# Mutations at the interface of a nanobody and a DUF1990 protein

The surface covered by the binder consists mainly of β-strands, with aromatic and aliphatic side chains set among polar ones and loops contributing alongside. It belongs to a DUF1990 domain-containing protein from Chloroflexota, and the binder is a nanobody (VHH). All structures and binding effects described here are computed, and none has been measured.

Target sequence: MNTESEQPDDATTQDANPQPATKQPRDAAYWARYTERMTVLNVPEGATNRNVEGRRALSPLQGFGKLWQKTYKVRLEGADVSPQEVIRIWKQDFPKFWGATTMGNRFYAPIGGLTPGEVVLINADTPGGGKMSTGIMVMYADDESFTFMTPQGHPFSGWVTFSAYEAGGATVAQAQVLIRPNDPLYEVAMPLGLGRSEDKIWLRTLEALSRHFGVDAPIEMKATVVDRKLQWSQARNIWHNVILRTVVYTMWAPTRRVRELVGRRIPRYRV

Starting nanobody: DVQLVESGGGLVQPGGSLRLSCAASESTFSINIYAWYRQGPGEQRELVAVIPPGNFAAYADSVKGRFTISRDNAKNMVYLLMSNLRPEDTAVYYCNRNFEEPWGQGTQVTVSS

In silico complex, binder last:
Amino acid sequence: MNTESEQPDDATTQDANPQPATKQPRDAAYWARYTERMTVLNVPEGATNRNVEGRRALSPLQGFGKLWQKTYKVRLEGADVSPQEVIRIWKQDFPKFWGATTMGNRFYAPIGGLTPGEVVLINADTPGGGKMSTGIMVMYADDESFTFMTPQGHPFSGWVTFSAYEAGGATVAQAQVLIRPNDPLYEVAMPLGLGRSEDKIWLRTLEALSRHFGVDAPIEMKATVVDRKLQWSQARNIWHNVILRTVVYTMWAPTRRVRELVGRRIPRYRV
Amino acid sequence: DVQLVESGGGLVQPGGSLRLSCAASESTFSINIYAWYRQGPGEQRELVAVIPPGNFAAYADSVKGRFTISRDNAKNMVYLLMSNLRPEDTAVYYCNRNFEEPWGQGTQVTVSS
């Protein structure tokens, strides 16, 4: 059986009814090639790749919690900038605009920019001294939009799409998020602050972007619960929970060092 | 301001195929998320498939491997190819933009021998 992503370099079918095969729908250069597991080809200096390598990308329909659609918009009134220029700058300098950077997260952007298929590492320090590691995959990018998708274990399962378009004589920039909390712990965390933290990230992102273009405009936000049903069959996602795995890794670090030292000393130590 | 017109439904035998179409009247089609929902008799609407501006799609577990969502940005069309249909797939199917109103009339799919 083939998945909905049947070919390595094409995730779409656009065939006539009734047809079994996927046809070319758009220029393949705009989308990530199909892959079963994420691979980080070049780990940047200082980055940790613990919870991204070998993980599957998760769609918004495979998480545990309620499905949310959130849209954040800013109108760049008075800036003489095209939608294409906004998207080019956003992709090229994404970490500069990303609101989570102000909250202690590091987005390890590739030097060549955000291109389809790129797997990007995201790290954050924790109070316990361990480093939380997760990431995103660039699923789609053209001159009008780009989309990130999350890996197994990420707090959210789903997508965020960044786009720009002209409306009423001004360029509008937007971020559209379609996500659900990936496991039961993340679902419980939503009302305890996780949801507000996510909103803050995107509000700050659009504020930074508008400031870059010399615009001080309000950010319009709209949030909708698309599906209130909890998906208990996805509760097993907790086994890949990035926070839990980071805690376990941090707690076992002294033990791993002791076992490593003892192992080297006993069998191989000749002074 | 947005109109969504679904078509392509009908009566089909178990194991058969249908291709649903959705015509969207809007200027920003290429940057929007489109989805197919379905609603069986006496049931709530159920999200079936989602496609973002790119070609990467997501499916509910009940239809994964049997249904394929696609889009044609040049024609402002969204499609749902349904294969290996089962009686439980019988429903009114709705196309949706950005998970917001408006909803169209939908198109009826009936799977019966």

Residues are numbered sequentially along each chain, without an antibody numbering scheme. In the starting model, the binder's CDR1 lies against target E144, S163 and Y165, while CDR2 covers target L61, M139, M149, W159 and T161. CDR3 reaches target Q69, L178, K222 and V226. Each design is made from and compared with the reference, the best design up to that point, which is initially the starting nanobody.

## 1. I33A

I33A, in CDR1, leaves predicted affinity about the same. The isoleucine only grazes target L178, and the alanine has no persistent partner in the shifted complex. The larger side chain apparently contributes little in this setting, and the reference is unchanged.

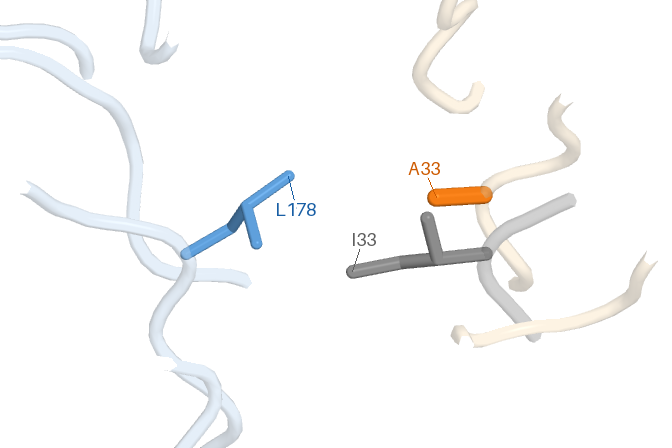
I33A beside target L178, with the old side chain in gray, the new one in orange and target residues in blue. Each close-up shows one of several predicted models, with close polar atoms joined by dashes; only those that persist from model to model count as bonds in the text.

## 2. N55R and N98D

Together, N55R in CDR2 and N98D in CDR3 are predicted to weaken binding. Position 55 loses its marginal contacts with target T12, R26 and W31, while position 98 still brushes target Q69 but leaves Q176. The binder also moves, bringing its K64 near target R56. Repulsion between these positive charges may contribute, but neither mutation can be blamed individually. Both are dropped.

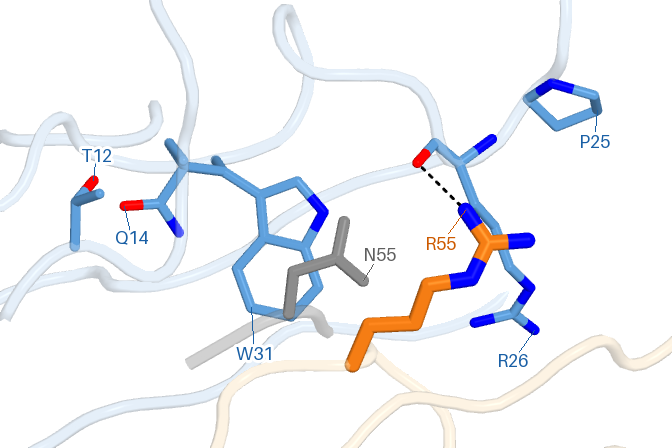
N55R with target T12, Q14, P25, R26 and W31.

## 3. G54D

The modelled interface deteriorates with G54D in CDR2. Where glycine just reaches target Y140, aspartate rests against and hydrogen-bonds to both W31 and Y140. However, its carboxylate sits near the negative charge of target D142, and binder V50 loses target L61 as the nanobody moves. These costs plausibly outweigh the new bonds, and glycine stays.

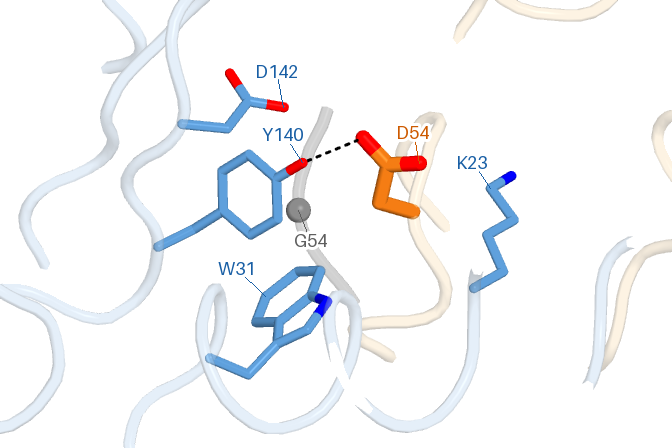
G54D among target K23, W31, Y140 and D142.

## 4. I31L and P53L

Combining I31L in CDR1 with P53L in CDR2 has little effect on predicted binding. Binder L31 gives up the isoleucine's packing against target S163 and Y165, and binder L53 trades contact with target T161 for a glancing approach to Q176. In the altered orientation, binder F56 meets target W31, which may compensate. The pair is not retained.

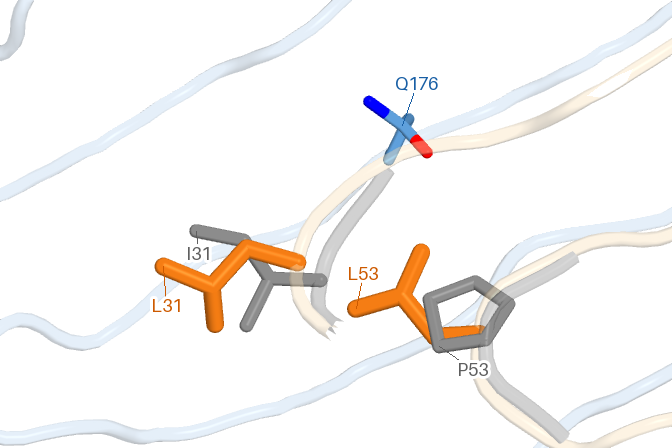
I31L and P53L near target Q176, with the old binder superimposed on the new pose.

## 5. P53T

With P53T, the modelled interaction is about as strong as in the reference. Proline lies against target T161, whereas threonine only skims S145 and T161. The binder resettles so that its F56 contacts target W31 and its D61 hydrogen-bonds to target Q234. As in design 4, gains elsewhere may offset looser local packing. The reference stands.

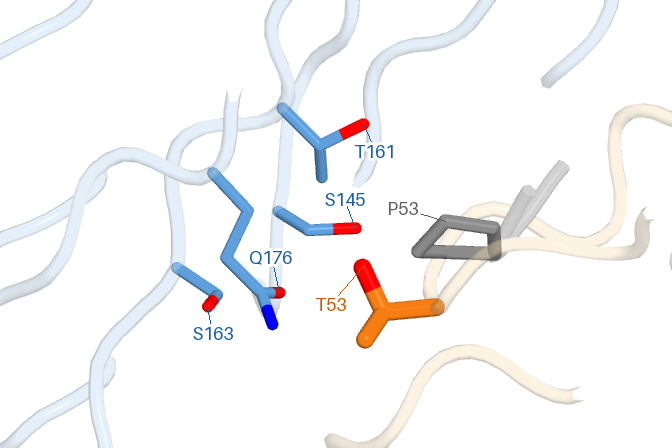
P53T with target S145, T161, S163 and Q176.

## 6. G54P and A58V

The CDR2 pair G54P and A58V is predicted to destabilize the complex severely. Binder P54 gains contact with target W31, while position 58 keeps target L61 but exchanges W159 for S59. The displaced binder forms other contacts, including a salt bridge from its E46 to target K229, without making up the deficit. Proline may restrict the loop, or valine may fit poorly beside target W159; the design cannot distinguish these possibilities. Neither is kept.

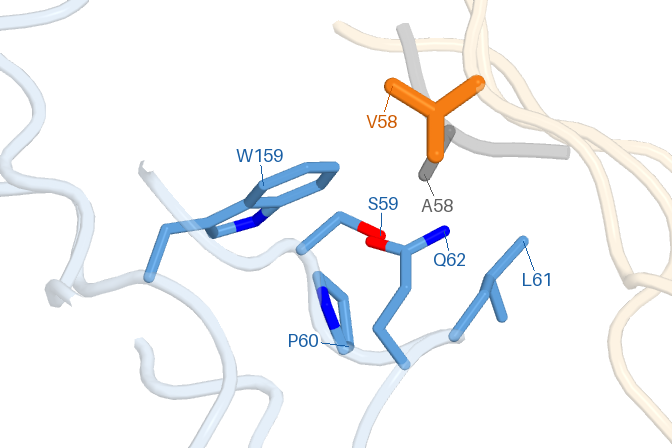
A58V with target S59, P60, L61, Q62 and W159.

## 7. N55G and F56G

The CDR2 pair N55G and F56G is predicted to strengthen binding. Position 55, previously in loose contact with target T12, R26 and W31, now forms a backbone hydrogen bond to target T147. Position 56 gives up its packing against target M139 and M149 and only skirts W31, M139 and Y140.

Losing a hydrophobic contact is usually costly, but glycine needs little room and permits unusual backbone angles. The repositioned loop may therefore follow the target surface more comfortably. The gain belongs to the pair, which is carried into the new reference.

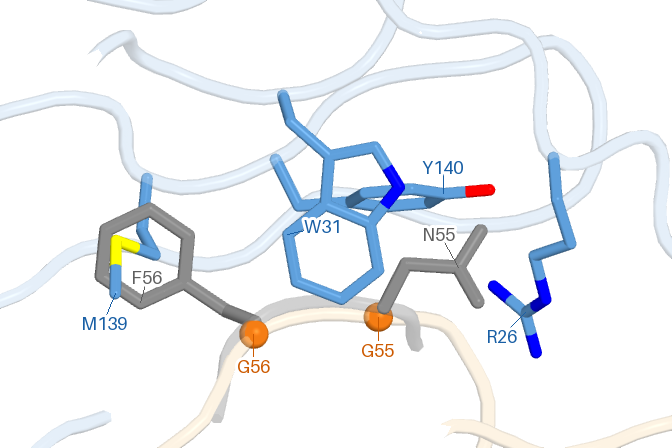
N55G and F56G with target R26, W31, M139 and Y140, the old binder overlaid on the new pose.

## 8. T28N and N32Y

Predicted affinity is higher with T28N and N32Y in CDR1. Neither position holds a lasting contact with the target before or after mutation, so direct contacts do not explain the result. Binder N98 gains a hydrogen bond to target Q69, possibly through an indirect effect on CDR3. Both mutations join N55G and F56G in the reference.

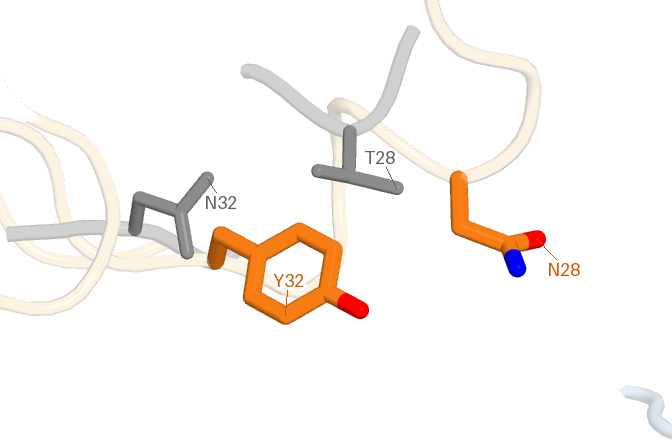
T28N and N32Y, with no target residue near enough to be drawn.

## 9. I33N

I33N makes no appreciable difference to predicted affinity. In the current reference, binder I33 rests on target W159; asparagine instead hydrogen-bonds to target Q69 and Q176. The accompanying movement brings binder R71 against target R26, adding contact but also pairing like charges. Polar and nonpolar interactions seem to trade about evenly here, and isoleucine remains.

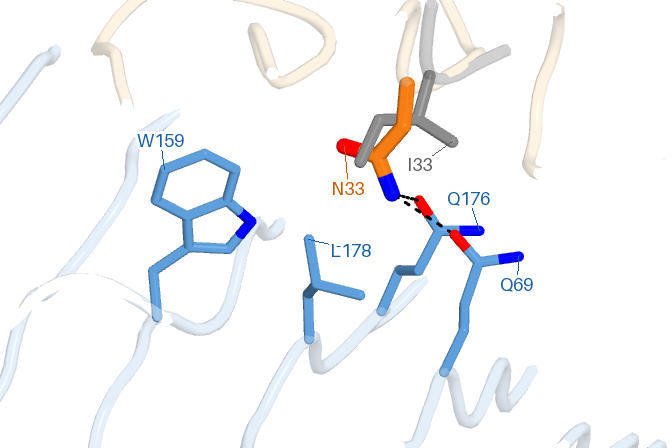
I33N with target Q69, W159, Q176 and L178.

## 10. G55A

The modelled interaction gets weaker with G55A. In this reference the glycine lightly touches target W31, Y140 and T147, while alanine sits more firmly against the two aromatic rings without reorienting the binder. Added packing thus brings no net benefit, suggesting that the backbone freedom or small size of glycine matters more. The reference keeps G55.

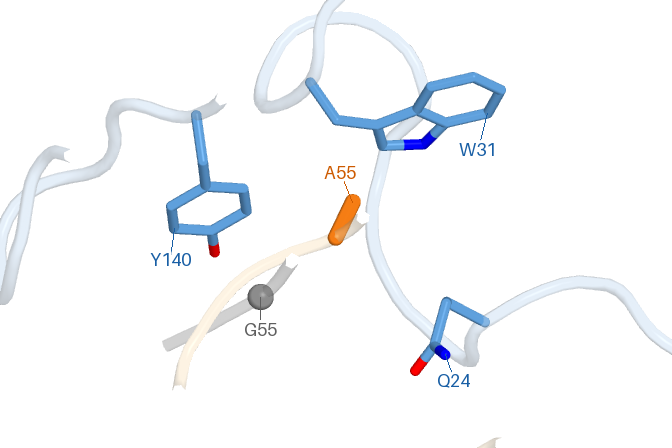
G55A beside target Q24, W31 and Y140.

## 11. G54M and Y59F

Introducing G54M and Y59F into CDR2 lowers predicted affinity. Methionine turns slight contacts with target Y140 and S145 into closer packing, with a backbone hydrogen bond to Y140. Binder F59 preserves the backbone bond to target Q62 but loses the tyrosine's contact with P18. The binder shifts, and its D72 bonds to target Q24. A preference for glycine at position 54 would fit designs 3 and 6 as well, although Y59F may share the cost. Both are discarded.

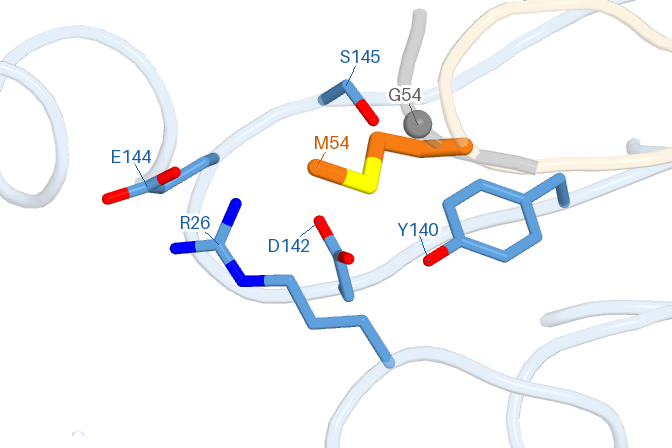
G54M with target R26, Y140, D142, E144 and S145.

## 12. I33L and A57I

I33L in CDR1 and A57I in CDR2 are jointly predicted to destabilize the complex. Position 33 leaves target W159 and makes only faint contact with Q69, Q176 and L178, while position 57 moves from target Q19 to W31. Either looser packing in CDR1 or added bulk in CDR2 could underlie the altered, poorer fit. The reference is retained.

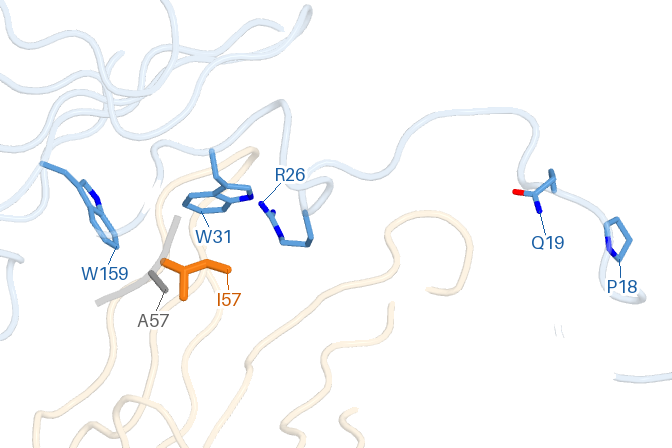
A57I with target P18, Q19, R26, W31 and W159.

## 13. G55R

G55R is predicted to weaken binding greatly. Arginine lies against target W31 in place of the glycine's light contacts with W31, Y140 and T147. The binder is displaced, and its N98 loses the hydrogen bond to target Q69. Taken with G55A, this suggests that the site accommodates side chains poorly, especially a long, charged one. Glycine stays.

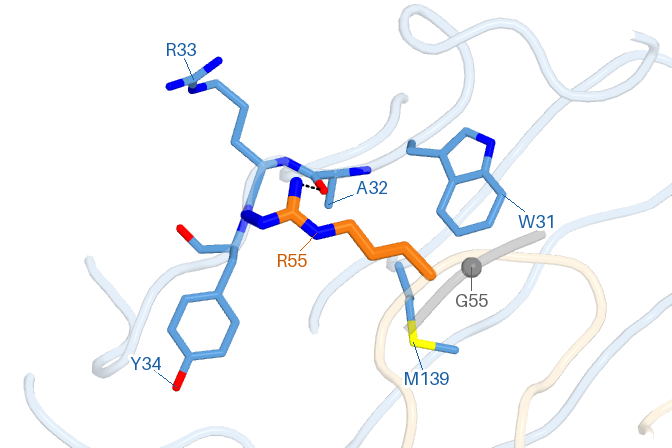
G55R with target W31, A32, R33, Y34 and M139, the old binder superimposed on the new pose.

## 14. I31A and F99I

With I31A in CDR1 and F99I in CDR3, the modelled interface deteriorates sharply. Binder A31 remains against target Y165 and adds backbone hydrogen bonds to S163 and Q174. Binder I99 contacts target Q69, also through a backbone bond, but no longer reaches L178 or V226. The bond from binder D61 to target Q234 disappears as the complex rearranges. Loss of the aromatic ring is a plausible cause, though this design alone cannot establish it. The pair is not adopted.

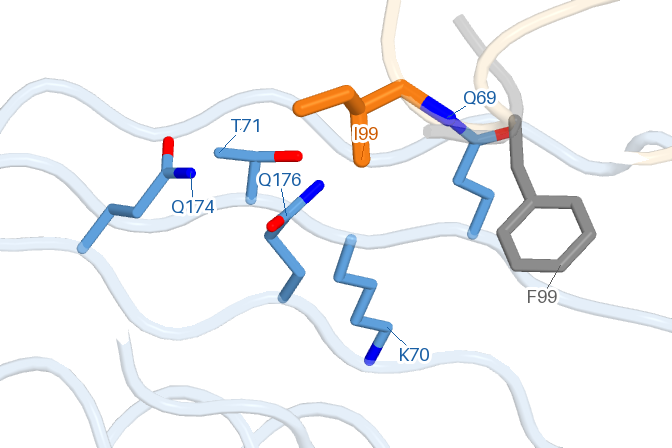
F99I with target Q69, K70, T71, Q174 and Q176, the old binder overlaid on the new pose.

## 15. I31A

On its own, I31A is predicted to stabilize the complex. Alanine keeps the contact with target Y165 and adds a backbone hydrogen bond to Q174, perhaps because the shorter side chain lets the main chain approach. As the binder adjusts, its I33 settles against target L178 and its D61 loses the bond to target Q234. I31A enters the reference. The comparison also points to F99I as the damaging mutation in design 14.

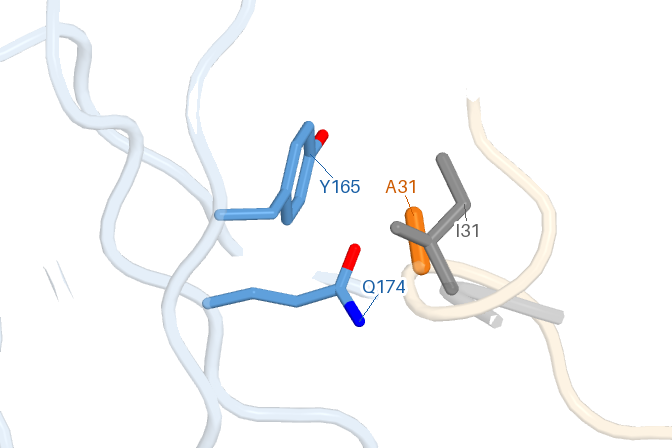
I31A beside target Y165 and Q174.

## 16. F99V

Predicted affinity is far lower with F99V. Phenylalanine spans target Q69, L178 and V226, whereas valine reaches only T224 and V226. The disturbance extends to CDR2, where binder V50, P52 and G54 lose target L61, T161 and R26, respectively. New CDR1 contacts with target K73, S163 and Y165 do not compensate. Like isoleucine, this smaller β-branched residue seems unable to replace the broad ring, and F99 remains.

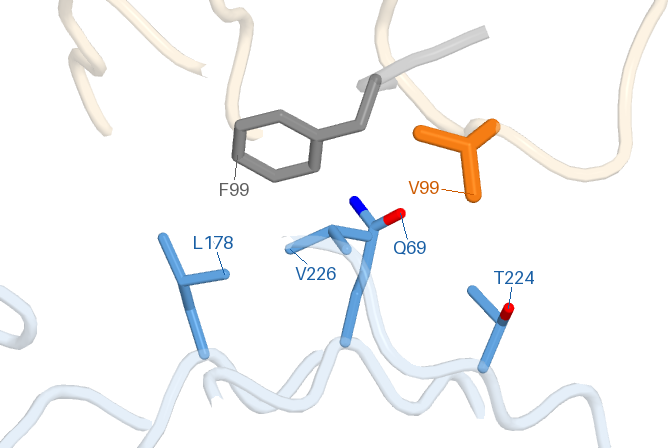
F99V with target Q69, L178, T224 and V226.

## 17. A31T

A31T leaves the modelled interaction essentially unchanged in strength. Threonine preserves both the packing against target Y165 and the backbone bond to Q174. The binder moves, separating its I33 from target L178 and its G54 from target R26 at no evident net cost. Position 31 appears to tolerate a small polar side chain, but the reference keeps alanine.

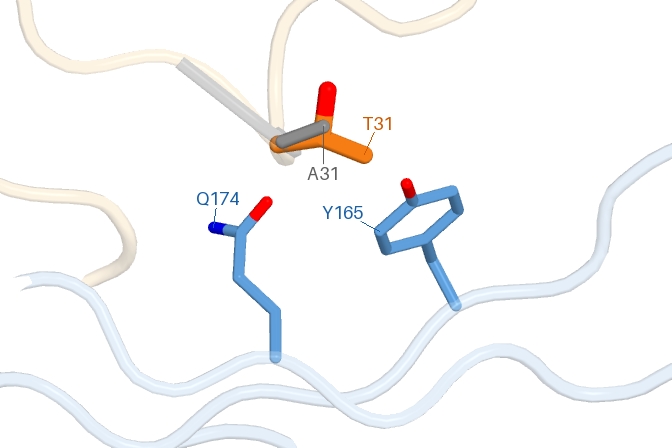
A31T beside target Y165 and Q174.

## The final design and what the target favors

Design 15 is the best overall, carrying T28N, I31A, N32Y, N55G and F56G. Its predicted binding is much stronger than that of the starting nanobody, and its interface is modelled with confidence.

Final nanobody: DVQLVESGGGLVQPGGSLRLSCAASESNFSAYIYAWYRQGPGEQRELVAVIPPGGGAAYADSVKGRFTISRDNAKNMVYLLMSNLRPEDTAVYYCNRNFEEPWGQGTQVTVSS

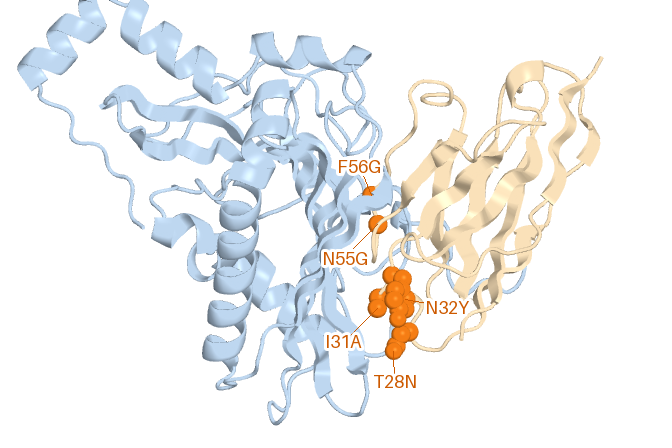
The whole final complex, with the target in pale blue, the binder in pale orange and side chains that differ from the start as orange spheres.

The predictions favor a binder that covers the target's hydrophobic residues while bringing its own backbone close to polar partners. In CDR3, they favor phenylalanine at position 99, across target Q69, L178 and V226. Beside it, binder N98 hydrogen-bonds to target Q69 and binder E100 forms a salt bridge with target K222. Binder L47, V50, P52 and A58 provide nonpolar cover around target L61 and W159, although none of these supporting positions is mutated in isolation.

Elsewhere, small residues are favored. Alanine or threonine at binder position 31 contacts target Y165 while the backbone bonds to Q174. Glycines at binder positions 54 to 56 accompany backbone bonds to target R26 and T147, with G56 supported only as part of a pair. Binder N28 and Y32 are likewise favored only jointly, without a clear structural reason. Binder positions 33 and 53 tolerate some substitution without gain.

The predictions argue against smaller β-branched residues at binder position 99, against a negative charge near target D142, and against replacing glycine at binder position 54 or 55, even when the new side chain adds contact with target W31 or Y140.